Designing a minibinder for an IrrE N-terminal-like domain

How can a small protein cover a surface that is oily in some places and charged in others? This site, on an IrrE N-terminal-like domain-containing protein from Eubacteriales, mixes aromatic rings with charged side chains and open backbone. A binder must shield the rings from water while supplying partners for any polar groups it buries. All structures and binding effects described here come from computation, and none was measured in the laboratory.

Target sequence: MNTYERLLIHAEDKNIIVVEKYFKSKSKGLCKNNKIGISKIIKHSTEKACVLAEELGHYHRTSGNILDQSKINNRKQELKARRWAIKKLIRVEQFIDAFDAGVRDRHELAEFLEVTEEFIDMAIEHFKGIYGYSHTIGNYTLFFSPLWVYRHFE

Starting binder: MATKSEKVLKKLLKLLIKVSPESLREALELLVKNMKKKGDSKRFKRLAKEVRKSDDIEDMLTNLVEMIVMFGIVYDVDLEKFGFWYDEPPIANQ

Here is the predicted structure of the unmutated complex.
Amino acid sequence: MNTYERLLIHAEDKNIIVVEKYFKSKSKGLCKNNKIGISKIIKHSTEKACVLAEELGHYHRTSGNILDQSKINNRKQELKARRWAIKKLIRVEQFIDAFDAGVRDRHELAEFLEVTEEFIDMAIEHFKGIYGYSHTIGNYTLFFSPLWVYRHFE
Amino acid sequence: MATKSEKVLKKLLKLLIKVSPESLREALELLVKNMKKKGDSKRFKRLAKEVRKSDDIEDMLTNLVEMIVMFGIVYDVDLEKFGFWYDEPPIANQ
Repeated sequence: MNTYERLLIHAEDKNIIVVEKYFKSKSKGLCKNNKIGISKIIKHSTEKACVLAEELGHYHRTSGNILDQSKINNRKQELKARRWAIKKLIRVEQFIDAFDAGVRDRHELAEFLEVTEEFIDMAIEHFKGIYGYSHTIGNYTLFFSPLWVYRHFE
Repeated sequence: MATKSEKVLKKLLKLLIKVSPESLREALELLVKNMKKKGDSKRFKRLAKEVRKSDDIEDMLTNLVEMIVMFGIVYDVDLEKFGFWYDEPPIANQ
């Protein structure tokens, strides 16, 4: 079961209807009420998973605070949905797991994590906002800009 | 058993982990000292100059990491023992 299929199960458990269709616009995903649309132009399940996670983030943001919705800047709402999606799809420890598995470039990292390279960029910025320039996990220190792993000897 | 160059690299990386202007400038000066004449390259000198004049931690880290990779290549240090770049491969030729 891939990540997209797991997210579809999550949506079903929350009574969220997900449909795939061609949009008239260039949008890749839409969320309105309890319905999420995913564009059929997306060919790979990895990209569909990233788009669906963001639309689920929009859904959860709306259901959590409807009274503030008319006053919220659209950019702030996009950032909240994005942060929700990152938390759903990526744990920071997985960068270390990828390094231990032999991943050595951005493309391989995206494949390992089952997300797009663009989503990796968003995740890096998110974790940099949380942890700062670096974060130590066990015997490793992960740097976020540039993205780099230091393995401690001792 | 560790080579002199590996000991220098370990010390440099310990300074980078502190992520302060003082520790990063200390790392720069240790790196310049240990590159000796091999640090006479145009690229290495430019990076060192940029680190010295910068107050931006991210900019300093970016430049220092590239300089450390140059050190590792020049002195044949196994950089894999210490970590890797995801964003761009190190550039050896200068």

The binder meets the site with helix 1, helix 4 and a loop near its C-terminus. It has 94 residues, and every residue numbered 95 or higher below belongs to the target. Each candidate is built from the best design so far, initially the starting binder, and compared with it.

1. Glu58Tyr with Phe84Asp is predicted to bind far worse. Glu58, in helix 4, had formed a salt bridge with target Lys128 and a hydrogen bond with Ser145, while Phe84, in the loop, lay against Phe99 and Arg104. The candidate cannot be placed reliably on the target. Losing either the charge pair or the ring could be responsible, and both swaps are dropped.

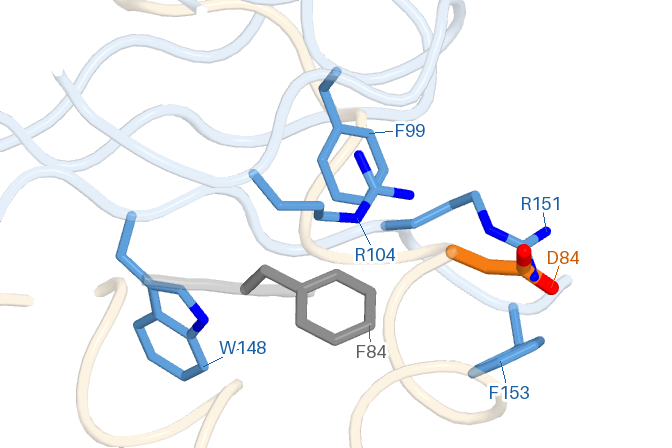
Phe84Asp, laid onto the earlier design's pose near target Phe99 and Arg104, with the old side chain gray, the new one orange and target residues blue. Only one of the repeated predictions is pictured each time, with dashes for its possible hydrogen bonds; only those that persist from model to model count as bonds in the text.

2. Lys14His with Phe84Tyr leaves predicted binding essentially unchanged. Position 14, in helix 1, only grazes the target with either side chain. Tyr84 keeps the ring contacts with Phe99 and Arg104 and adds a hydrogen bond to the Arg104 backbone, with no evident net benefit. Neither swap is kept.

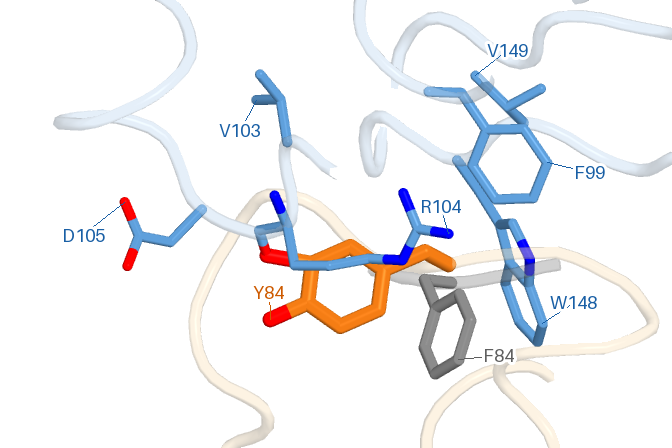
Phe84Tyr beside target Phe99, Val103 and Arg104.

3. Ile57Leu with Lys81Arg is predicted to bind about as well as before. Leucine in helix 4 meets target Tyr133 as isoleucine did, and arginine in the loop rests on Phe153 as lysine did. Similar chemistry gives similar contacts, and the starting binder stays.

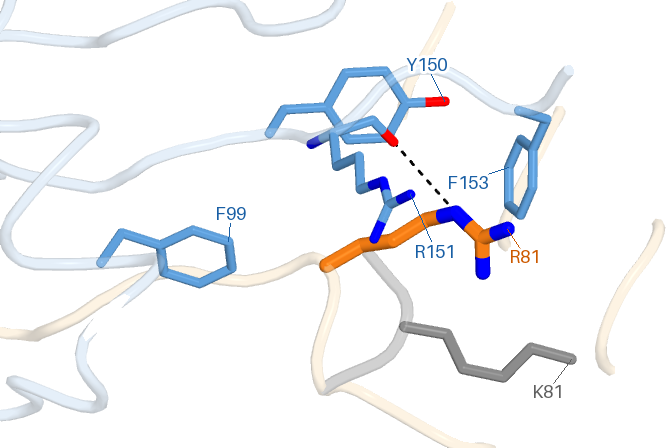
Lys81Arg near target Tyr150, Arg151 and Phe153.

4. Trp85Pro is predicted to strengthen binding. The loop tryptophan lay against target Pro146, whereas the proline sits against Trp148. Proline fits well on aromatic faces and also restricts the backbone, so it may help hold the loop in its binding shape. This becomes the best design so far.

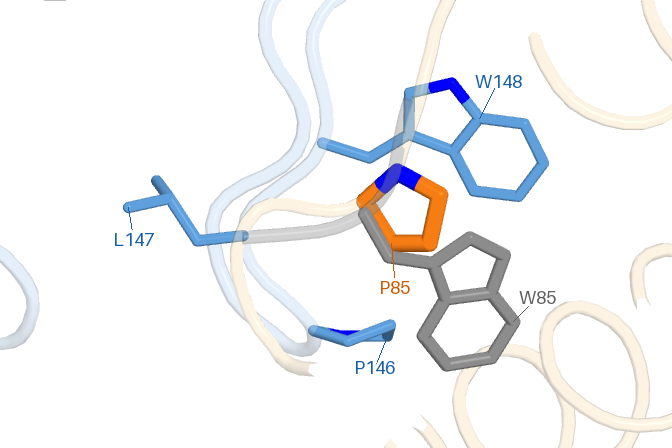
Trp85Pro beside target Pro146, Leu147 and Trp148.

5. With Leu13Val and Val19Ala, the design is predicted to bind much better. In helix 1, Leu13 touched target Trp148 and Tyr150, while Val13 touches Phe143 and Tyr150. Ala19, just past the helix, retains the contact with Tyr133. Binder Glu6 and Leu9 now reach Phe153 and Tyr150 respectively, and Ile17 leaves Tyr150. Smaller side chains may let the helix settle differently on the rings, though their shares cannot be separated. Both are carried forward.

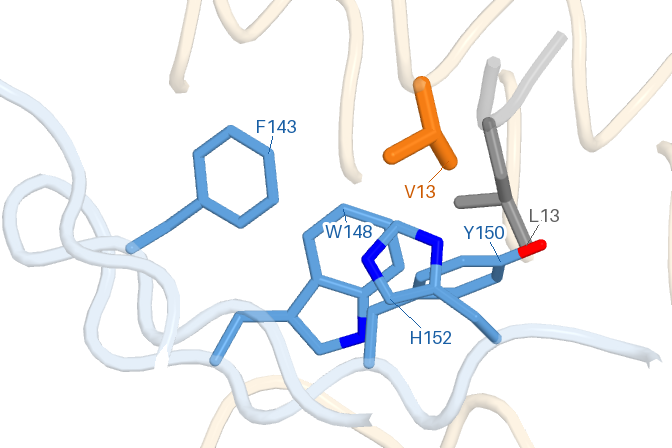
Leu13Val among target Phe143, Trp148 and Tyr150.

6. Val13Ile with Leu61Gln makes no clear difference to predicted binding. Ile13 adds target Trp148 to its neighbors, while the polar Gln61 in helix 4 largely gives up leucine's contact with Tyr133. A gain and a loss may cancel, or both may be minor. Neither swap is retained.

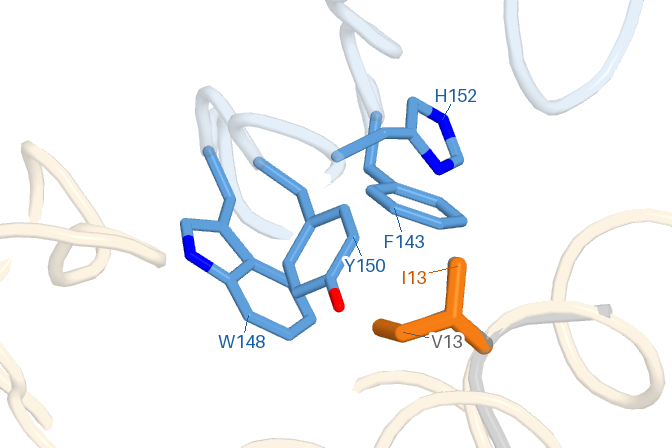
Val13Ile among target Phe143, Trp148 and Tyr150.

7. Predicted binding holds steady with Leu16Val and Leu61Gly. Position 16, in helix 1, moves from target Phe143 to Tyr133, where it also makes a backbone hydrogen bond. Gly61 hardly reaches Tyr133, and binder Ile57 loses it. The design seems able to spare a large side chain at 61, but the swaps are set aside.

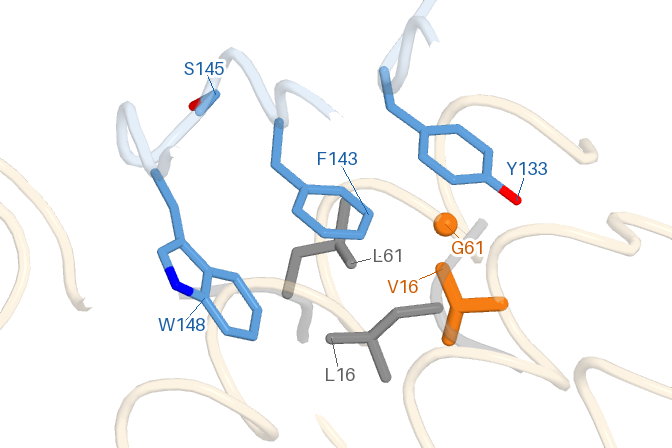
Leu16Val and Leu61Gly near target Tyr133, Phe143 and Ser145.

8. Together, Glu58Ile, Leu61Ala, Phe82Tyr and Tyr86Phe are predicted to weaken binding. Ile58 cannot form the salt bridge with target Lys128, while Ala61 still touches Tyr133. In the loop, Tyr82 adds contact with Phe153, and Phe86 extends beyond Leu109 and Leu147 to Phe99, Val103 and Val149. The lost charge pair is the likeliest cause, since candidate 1 also removed it, but no swap is isolated. All four are discarded.

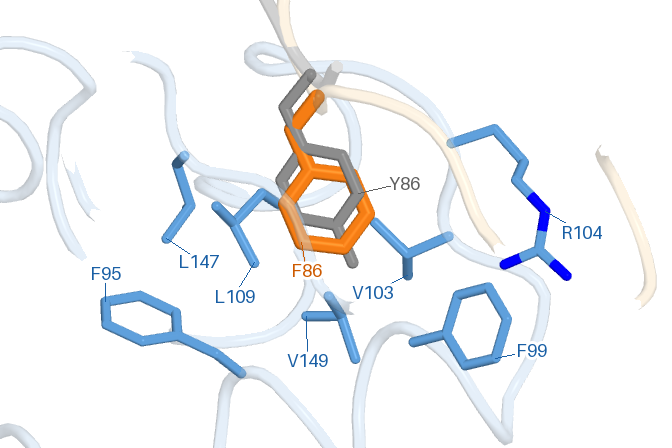
Tyr86Phe among target Phe99, Val103, Leu109, Leu147 and Val149.

9. Glu6Val with Ala19Val is predicted to bind worse. In helix 1, Val6 loses the contact that glutamate made with target Phe153. Val19 touches Tyr133 just as alanine did, yet it reverses part of candidate 5, so extra bulk there may be unwelcome. Either swap could be the cause, and neither is kept.

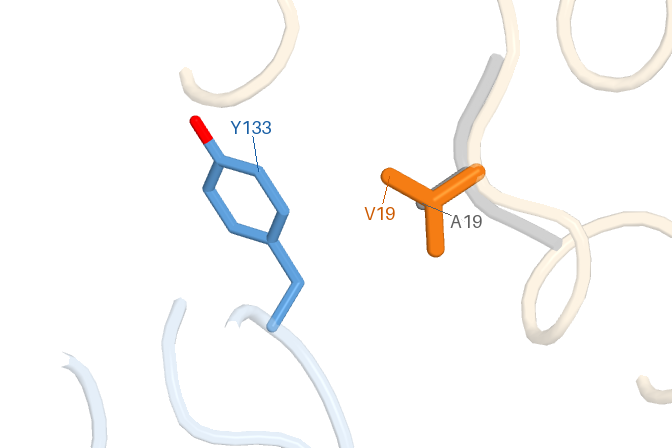
Ala19Val beside target Tyr133.

10. Leu61Phe with Asp87Tyr has little effect on predicted binding. The larger Phe61 reaches target Phe143 as well as Tyr133. In the loop, Tyr87 gives up aspartate's salt bridge with Arg106 and only brushes Asp105. That bridge may be dispensable, or the new ring contact may offset it. The best design so far stands.

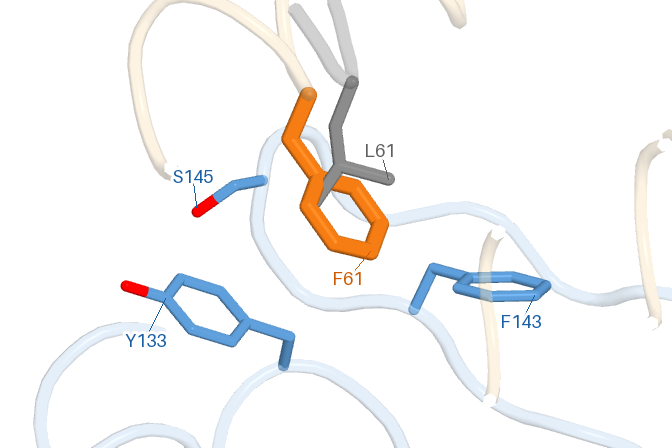
Leu61Phe near target Tyr133, Phe143 and Ser145.

11. Leu16Phe with Ala19Ser is predicted to bind neither better nor worse. Phe16 keeps target Phe143 and adds Trp148, while serine, nearly as small as alanine, stays against Tyr133. The extra aromatic contact brings no apparent reward, and the swaps are left behind.

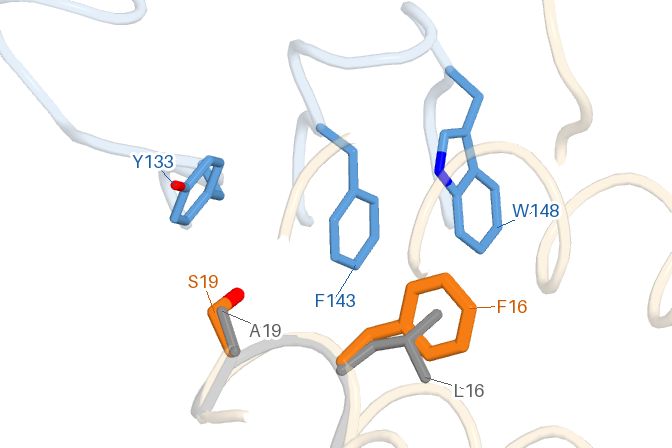
Leu16Phe and Ala19Ser near target Tyr133, Phe143 and Trp148.

12. For Leu16Ala with Phe82Tyr, predicted binding is much the same. Even alanine at 16 reaches target Phe143. Tyr82 keeps Tyr150, adds Phe153 and makes its backbone hydrogen bond with Arg151 in place of Trp148. Neither is adopted, but the result suggests that Tyr82 was not the main liability in candidate 8.

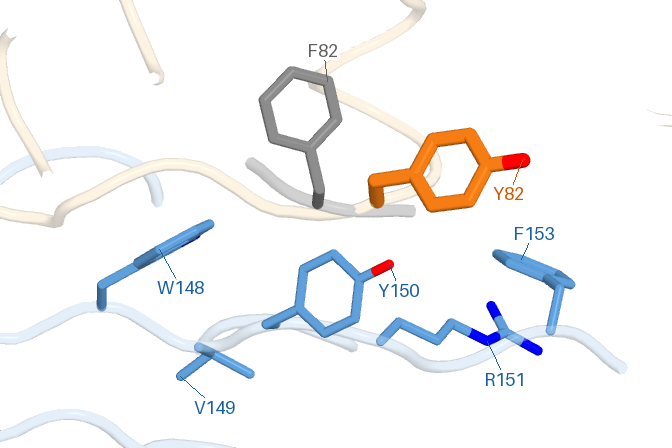
Phe82Tyr beside target Tyr150, Arg151 and Phe153.

13. Ile57Val produces no real change in predicted binding. The shorter side chain in helix 4 still lies against target Tyr133, so this contact seems to accept several aliphatic shapes. Ile57 stays.

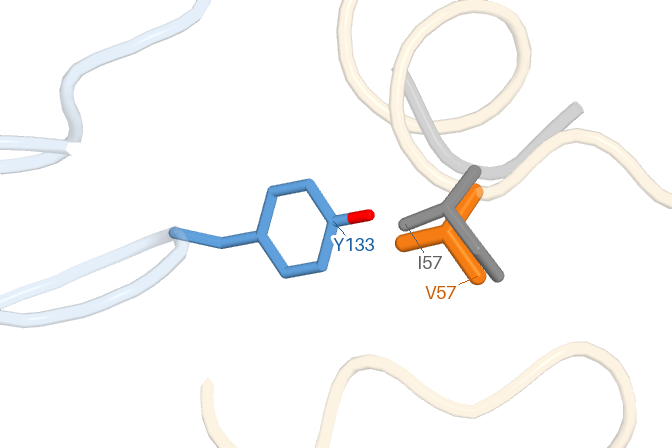
Ile57Val beside target Tyr133.

14. The combination of Lys10Glu, Gly72Met, Phe84His and Tyr86Phe is predicted to bind better. In helix 1, Lys10 scarcely reached target Tyr150, whereas Glu10 hydrogen bonds to Tyr150, His152 and the Phe153 backbone. Position 72, in helix 4, makes no lasting contact before or after. Phe84 had come to only skim Trp148, and His84 now rests on Arg104. Phe86 keeps its backbone bonds with Arg106 and Leu147 and adds Phe99, Val103 and Val149 to its nonpolar neighbors, while binder Asp87 loses its salt bridge. The new hydrogen bonds and fuller burial are plausible contributors, although Phe86 also appeared in candidate 8 and no single swap can claim the gain. All four are carried forward.

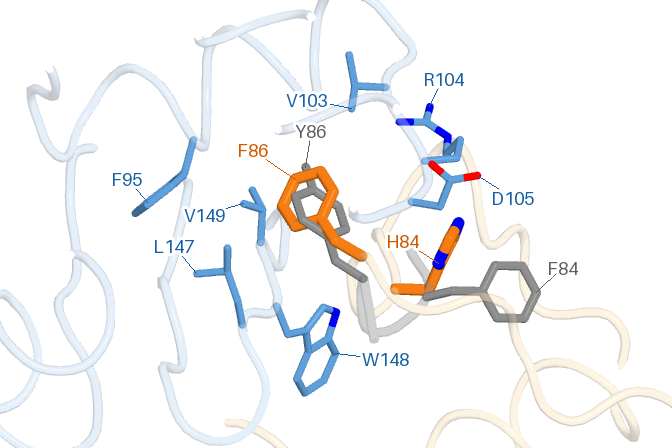
Tyr86Phe and Phe84His near target Val103, Arg104, Leu147 and Val149.

15. Glu6Gln leaves predicted binding where it was. Glutamate at this helix 1 position now only grazes target Phe153, and glutamine lies more fully against it. The negative charge appears unnecessary, but removing it earns nothing, so Glu6 remains.

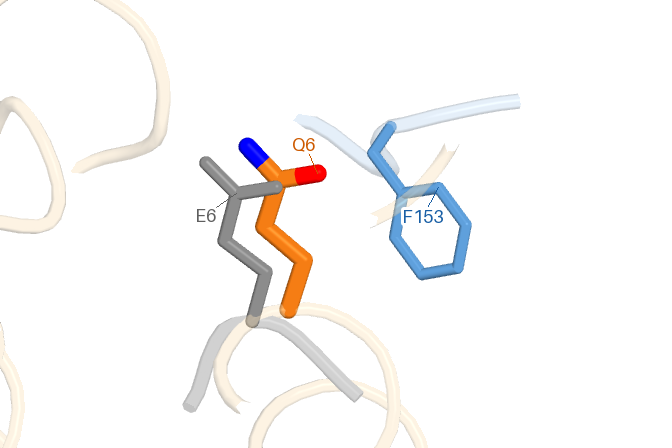
Glu6Gln beside target Phe153.

16. Leu61Ile, Glu80Asp, Phe82His and Asp87Glu together are predicted to bind about equally well. Ile61 preserves the contact with target Tyr133. In the loop, Asp80 forms a salt bridge with Arg104, which Glu80 only brushed. His82 keeps Phe153 and the backbone bond with Arg151 but loses Tyr150, and position 87 stays peripheral. These exchanges may balance out, and none is kept.

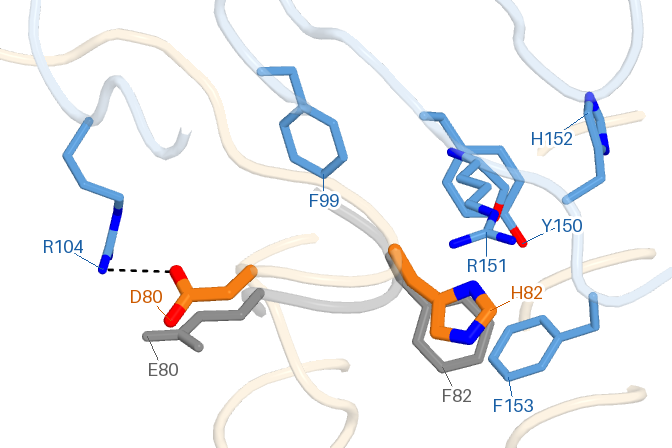
Phe82His and Glu80Asp near target Arg104, Tyr150, Arg151 and Phe153.

The best design overall is candidate 14, which is predicted to bind far better than the start. It carries Lys10Glu, Leu13Val, Val19Ala, Gly72Met, Phe84His, Trp85Pro and Tyr86Phe.

Final binder: MATKSEKVLEKLVKLLIKASPESLREALELLVKNMKKKGDSKRFKRLAKEVRKSDDIEDMLTNLVEMIVMFMIVYDVDLEKFGHPFDEPPIANQ

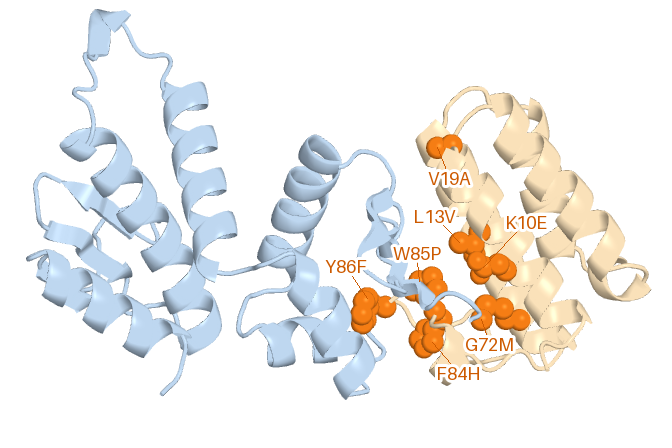
The final complex, with the target pale blue, the binder pale orange and the side chains that differ from the start as orange spheres.

What does this target want from a binder? Along helix 1, the predictions favor valine or isoleucine at 13 against target Phe143, Trp148 and Tyr150, and a small residue at 19 beside Tyr133. Glutamate at 10 supplies hydrogen bonds around Tyr150 and His152, although it was tested only alongside other swaps. In helix 4, they favor keeping Glu58 paired with target Lys128 and Ser145.

In the loop, the predictions favor proline at 85, the only gain traced to a single swap. They are also consistent with rings at 82, near target Tyr150 and Phe153, at 84, against Arg104, and at 86, among Phe99, Val103, Leu109, Leu147 and Val149. Backbone hydrogen bonds from 82 and 86 help fasten this loop to the target.

Binder positions 16, 57 and 61 tolerate varied side chains, and added bulk at 16 or 61 brings no predicted gain. The swaps to avoid, on evidence from combinations only, are those that remove Glu58, put aspartate at 84, or place valine at both 6 and 19.